# Mutating a nanobody against a bacterial toxin 35 domain

A lone tryptophan marked this binding site, at the start of a helix that, with a nearby strand, offered a largely hydrophobic surface. The target was the bacterial toxin 35 domain-containing protein of Caldisalinibacter kiritimatiensis. All structures and binding outcomes here came from a structure prediction model, and none was measured experimentally.

Target sequence: MKAKHNWNKFKKDPKWSDVAPILIKVLKDGAETWEKNNQYIRTLTYKGETVVVRFIKDAEGLVKYISTAWCK

Starting nanobody: QVQLVESGGGLVQAGGSLRLSCAASGSISEILYMGWYRQAPGKERELVAAIFINGGIDYADSVKGRFTISRDNAKNTVYLQMNSLKPEDTAVYYCNFLILYRGRYGTIFALYWGKGTPVTVSS

Backbone model:
């Protein structure tokens, strides 16, 4: 996992299994902003850090794909 | 393409029990997360229970001690044992999987939702 995404702020040498709970937390509790078409972001302050998840909704309005995610 | 199919819902009297199952079929890769959500009429869909590949388990406060999430990784199946059911538990229950795929253009995180299984708890 590359340093530009800053996941190591939460755990040394993080794996996607370490990141998944953070992603789900942001998708559950984050503030949503529309970007374009069917693409959205949700943003949450988690353990003192700003986490952003960018995702695509399906035709029913449910989260389908996470396109990018990062910690500021 | 992944399909999630819930089963085990139905009508039950208060104090009773139900066991929900959700099985994934199709192009299954690494499942990072399996969750159960519910939605009552006029309400938003809410998390009930979640189990992560790293072993973490989460429950909504309203179901702690009454519901138990478990999984069978060989069958790509998640379960929800619901005991001491209350009328407030009446909802459509949905399963949700987060699946990691490694592709030519990088890693893809896909969320799949089941169609839902209705649960009605009568007083």
């Amino acid at each position: 996992m590359k340093a530009k995404h800053n996941w190591n702020k939460f755990k040394k040498d993080p794996k996607w299994s370490d990141v998944a709970p953070i992603l789900i937390k942001v998708l559950k509790d984050g503030a949503e902003t529309w970007e374009k078409n069917n693409q959205y972001i949700r943003t949450l302050t988690y353990k003192g850090e700003t986490v952003v998840v960018r995702f695509i909704k399906d035709a029913e309005g449910l989260v389908k794909y996470i396109s990018t995610a990062w910690c500021k | 393409q992944v399909q999630l199919v819930e089963s085990g819902g139905g009508l039950v009297q208060a104090g009773g029990s139900l066991r929900l199952s959700c099985a994934a079929s199709g192009s299954i890769s690494e499942i990072l997360y399996m969750g159960w959500y519910r939605q009552a009429p006029g309400k938003e869909r809410e998390l009930v229970a979640a189990i992560f590949i790293n072993g973490g388990i989460d429950y909504a406060d309203s179901v702690k001690g009454r519901f138990t999430i478990s999984r069978d990784n060989a069958k790509n199946t998640v379960y929800l044992q619901m005991n001491s059911l209350k009328p407030e538990d009446t909802a459509v229950y949905y399963c949700n999987f987060l699946i990691l795929y490694r592709g030519r253009y990088g890693t893809i995180f896909a969320l799949y939702w089941g169609k839902g299984t209705p649960v009605t708890v009568s007083s």

Numbering ran sequentially along each chain, not by an antibody scheme. The nanobody's CDR1 and CDR2 loops met the target helix between W16 and I24, while CDR3 paired backbone to backbone with target strand residues K64 and I66. Each round mutated the template, the best nanobody so far.

## Round 1: L98R and L111F

In CDR3, L98 rested on target I24, and L111 on target V63 and K64. With both replaced, the nanobody was predicted to bind worse, so the start remained the template. F111 added target L27 and I66, but R98 put a charge against hydrophobic I24, which may have outweighed that gain.

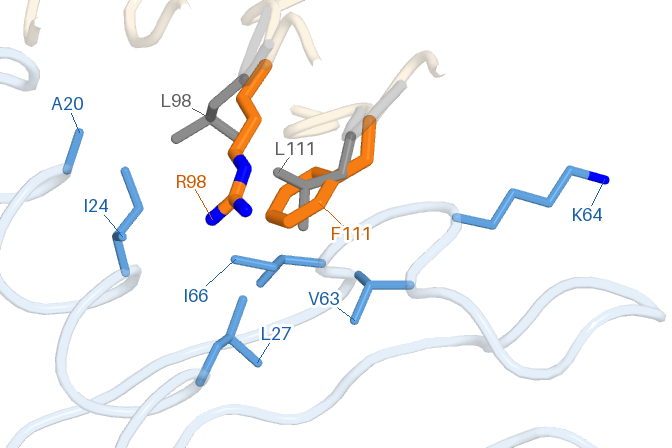
L98R and L111F near target I24, L27 and I66, with old side chains gray, new ones orange and target residues blue. These views use one predicted model apiece and draw its polar contacts as dashes; the discussion ignores those that don't recur across predictions.

## Round 2: L32R, Y33L and L111V

CDR1 residues L32 and Y33 touched target A20 and I24 respectively, and L111 lay along the strand. Predicted binding was far worse. The model could not place this nanobody reliably, leaving no contacts to interpret.

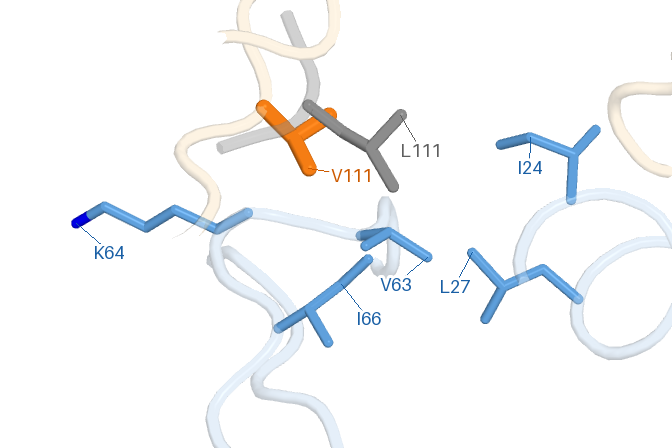
L111V with target I24, L27, V63, K64 and I66.

## Round 3: T107D and L111F

T107, in CDR3, grazed target W16, while L111 touched target V63 and K64. This pair was predicted to bind better and became the template. D107 hydrogen-bonded to target W16 and, through its backbone, to M1. F111 kept leucine's contacts and added target I24, L27 and I66, plausibly because its larger ring spanned helix and strand. Either mutation could have supplied the gain.

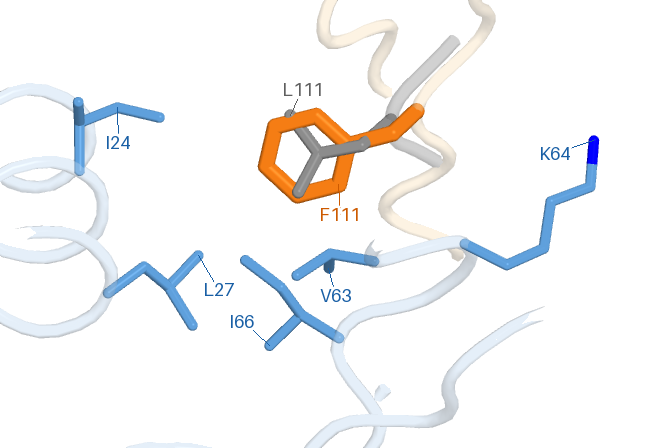
L111F among target I24, L27, V63, K64 and I66.

## Round 4: Y33G, G106P and D107S

Y33 touched target I24, D107 bonded to target M1 and W16, and G106 had no lasting partner. The variant was predicted to bind worse. G33 lost I24, S107 lost both bonds, and P106 made no steady contact. Those losses, or proline's constraint on CDR3, may have been responsible.

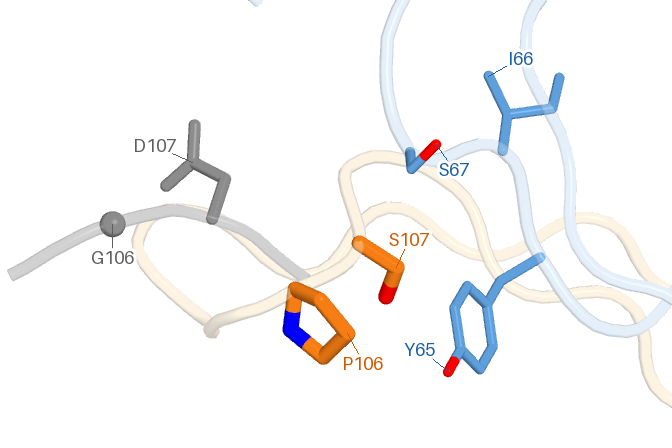
D107S and G106P near target Y65, I66 and S67, with the old nanobody overlaid on the new pose.

## Round 5: I53G and G106R

I53, in CDR2, leaned on target S17, whereas G106 had no regular contact. The model predicted better binding, and both mutations were carried forward. G53 only brushed S17, R106 found no steady partner, and D107 lost its hydrogen bonds. However, nanobody N54 now bonded to the S17 backbone, and L32 settled against target W16 and S17. Removing the branched side chain perhaps let these loops fit the helix more closely.

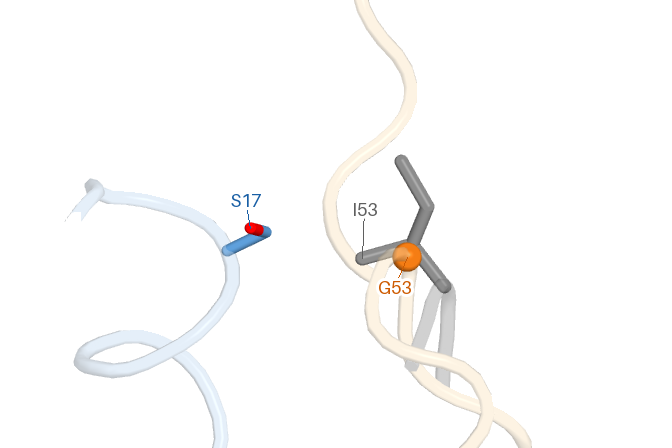
I53G beside target S17.

## Round 6: F52L, L100K and A110S

F52, in CDR2, covered target A20, P21 and I24. In CDR3, L100 touched target W16 and A110 touched target Y65. Together, the mutations made predicted binding worse. L52 retained only P21, K100 stayed on W16, and S110 skimmed the strand. Reduced hydrophobic coverage was a likely cause.

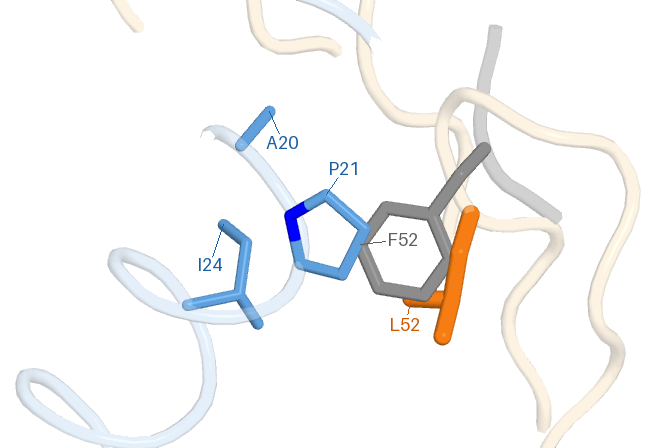
F52L against target A20, P21 and I24.

## Round 7: L98V, I108T and F111Y

L98 now grazed target I66, I108 rested on target Y65, and F111 bridged helix and strand. This design was predicted to bind far worse. T108 kept Y65 and V98 brushed target I24, but Y111 lost I24, and nanobody N54 left target S17. Tyrosine's hydroxyl may have suited this greasy patch poorly, though it was not tested alone.

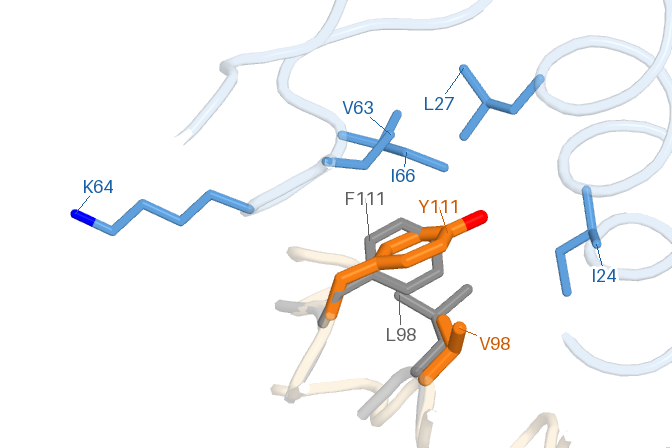
F111Y and L98V near target I24, L27 and I66.

## Round 8: A110E and Y112W

A110 sat against target Y65, and Y112 lightly touched target K64. Predicted binding was essentially unchanged, and the template stayed. E110 gained a salt bridge to K64 and a hydrogen bond to Y65, while W112 remained marginal. The new polar bonds may only have repaid the cost of displacing water.

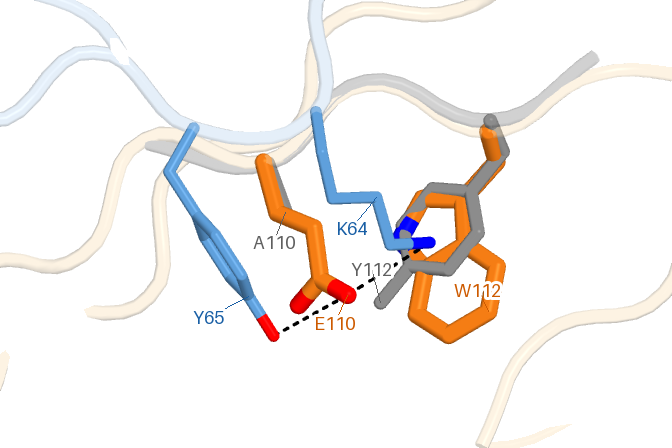
A110E and Y112W beside target K64 and Y65.

## Round 9: L100Y and F111V

L100 contacted target W16, and F111 reached from the strand to target I24 and L27. The result was worse predicted binding. Y100 still met W16, but V111 lost I24, L27 and I66, suggesting that valine was too short to bridge the site.

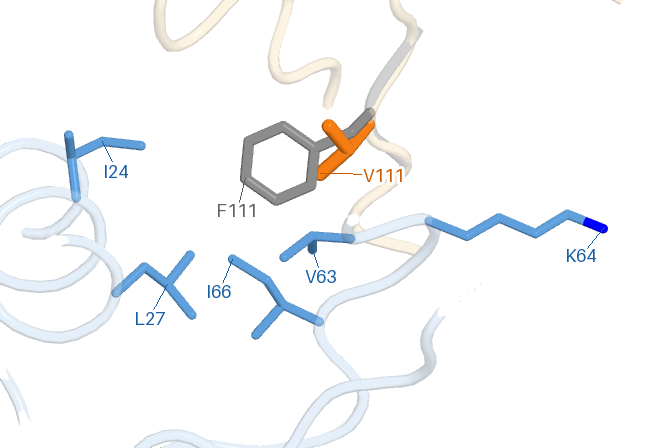
F111V with target I24, L27, V63, K64 and I66.

## Round 10: N54D, F111M and Y112L

N54 bonded to target S17, F111 spanned the hydrophobic patch, and Y112 grazed target K64. The triple mutant was predicted to bind far worse. D54 lost its bond and sat near the like charge of target D18, M111 gave up target I24, L27 and I66, and L112 had no stable contact. Repulsion and lost packing probably both contributed.

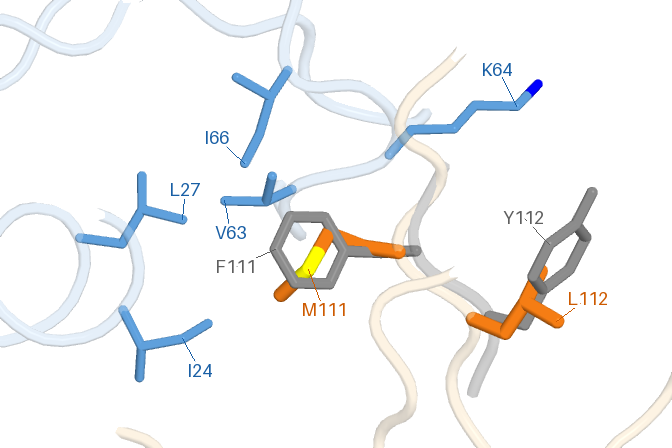
F111M and Y112L near target I24, L27, K64 and I66.

## Round 11: Y33A, F52Y and G103R

Y33 touched target I24, F52 covered target A20, P21 and I24, and G103 in CDR3 had no consistent partner. Predicted to bind better, this variant became the template. Y52 kept all three contacts, while neither A33 nor R103 engaged the target steadily. Hydrogen bonds appeared from nanobody N54 to target D18 and from framework W113 to the target V63 backbone, though F111 lost one of its bonds to target K64. A subtle reseating may have helped, but no single mutation could be credited.

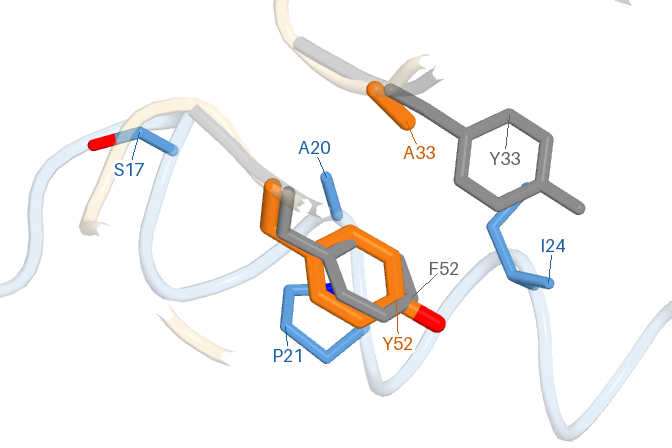
F52Y and Y33A near target S17, A20, P21 and I24.

## Round 12: D58Y and F111G

D58, in CDR2, skimmed target P21, while F111 packed between helix and strand. Binding was predicted to be far worse. Y58 merely brushed target K28, and G111 kept only its backbone bond to target K64. Strand pairing apparently could not make up for the missing ring.

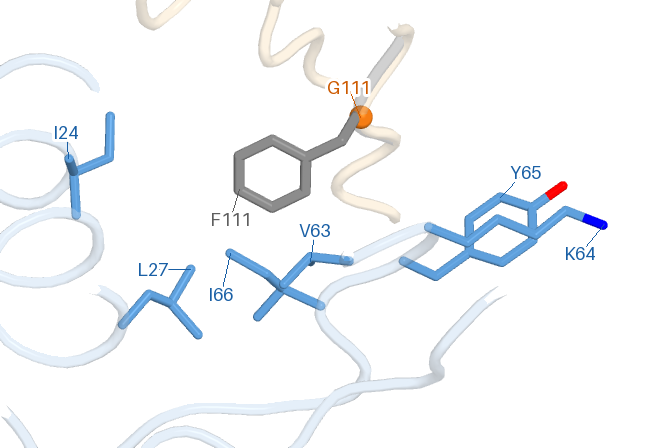
F111G with target I24, L27 and V63 through I66.

## Round 13: R102I, F109W and F111Y

Within CDR3, R102 grazed target W16, F109 lay against target M1 and W16, and F111 reached target I24. The combination was predicted to bind worse. I102 made no lasting contact, and W109 traded M1 for packing on target L23 and I66. Y111 again lost I24, consistent with an unwelcome hydroxyl.

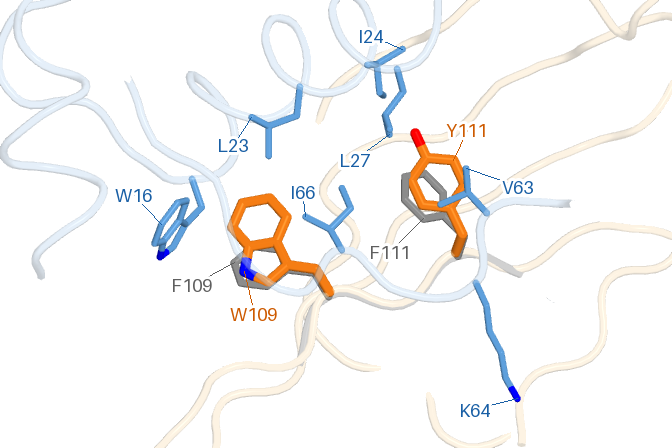
F111Y and F109W near target W16, L23, I24 and I66.

## Round 14: Y52V and N54T

Y52 covered the target helix, and N54 bonded to target S17 and D18. The model predicted far worse binding. V52 no longer reached target I24, and T54 lost both hydrogen bonds. These short, branched side chains probably lacked the necessary reach.

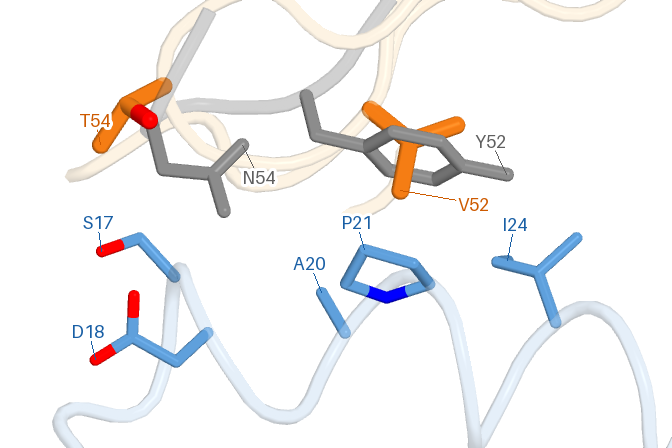
Y52V and N54T beside target S17, D18, A20, P21 and I24.

## Round 15: Y52E, G53F and N54R

Y52 lay on the helix, G53 brushed target S17, and N54 held target S17 and D18. This nanobody was predicted to bind far worse. No dependable pose emerged, so blaming the new charges or bulk would be conjecture.

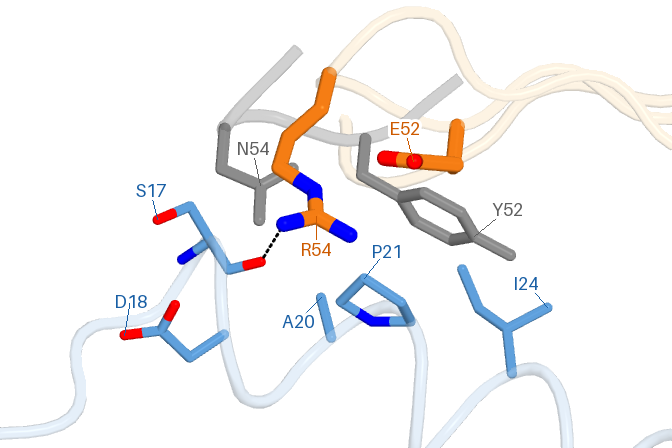
N54R and Y52E with target S17, D18, A20, P21 and I24.

## Round 16: Y52M, D58M and F109Y

Y52 covered the helix, D58 grazed target P21, and F109 touched target M1 and W16. Predicted binding came out far worse. Although M58 gained target I24 and K25 and Y109 kept its partners, M52 lost target A20 and N54 lost its bond to target D18. Flexible methionine may have been a poor substitute for the flat ring at 52.

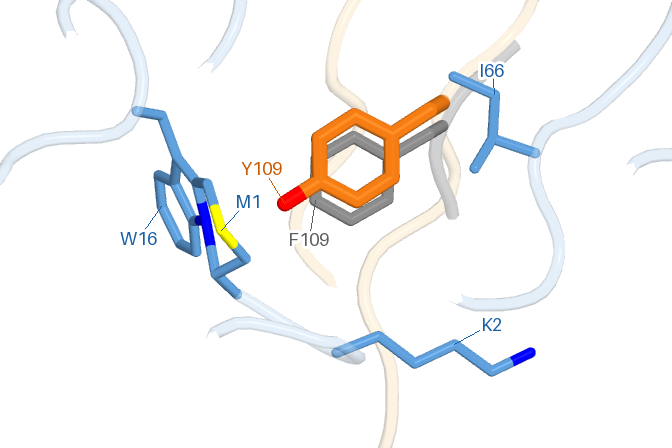
F109Y near target M1, K2, W16 and I66.

## Round 17: L32M and Y52R

L32 rested on target W16 and S17, and Y52 on target A20, P21 and I24. The pair was predicted to bind far worse and was dropped. Its placement was too uncertain to show why, though arginine plausibly mismatched that nonpolar surface.

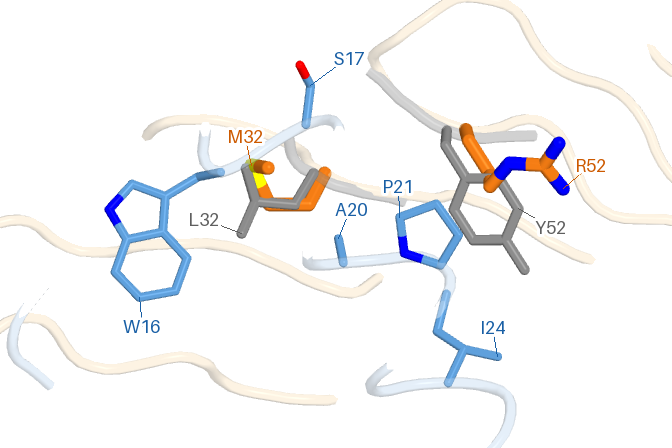
Y52R and L32M with target W16, S17, A20, P21 and I24.

## The resulting nanobody

The best design came from round 11 and carried Y33A, F52Y, I53G, G103R, G106R, T107D and L111F. It was predicted to bind far better than the start, with a confidently modelled interface.

Final sequence: QVQLVESGGGLVQAGGSLRLSCAASGSISEILAMGWYRQAPGKERELVAAIYGNGGIDYADSVKGRFTISRDNAKNTVYLQMNSLKPEDTAVYYCNFLILYRRRYRDIFAFYWGKGTPVTVSS

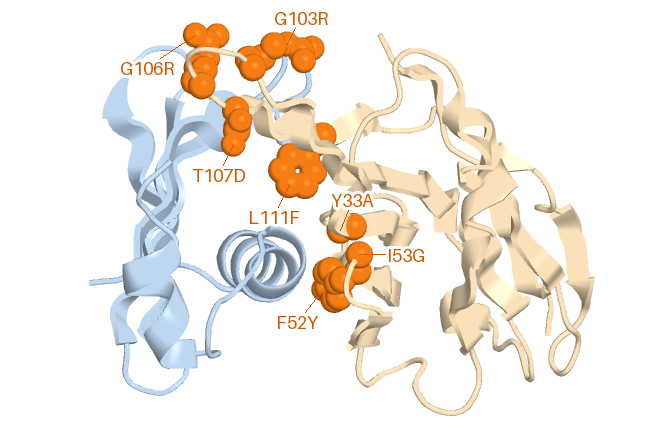
The final complex, with the target pale blue, the nanobody pale orange and side chains that differed from the start as orange spheres.

## What this target wanted

The predictions favored two aromatic anchors on the nanobody: phenylalanine at 111, bridging target I24 and L27 to the strand, and tyrosine or phenylalanine at 52, covering target A20, P21 and I24. They also favored a neutral asparagine at 54, bonding to target S17 and D18, with glycine beside it. Nanobody L32, L100 and F109 supplied hydrophobic packing around target W16, while the backbones of 109 and 111 paired with the strand.

Most mutations were tested only in combination, so the warnings remained inferences. The predictions favored avoiding smaller or hydroxyl-bearing side chains at 111, nonaromatic ones at 52, and a negative charge facing target D18.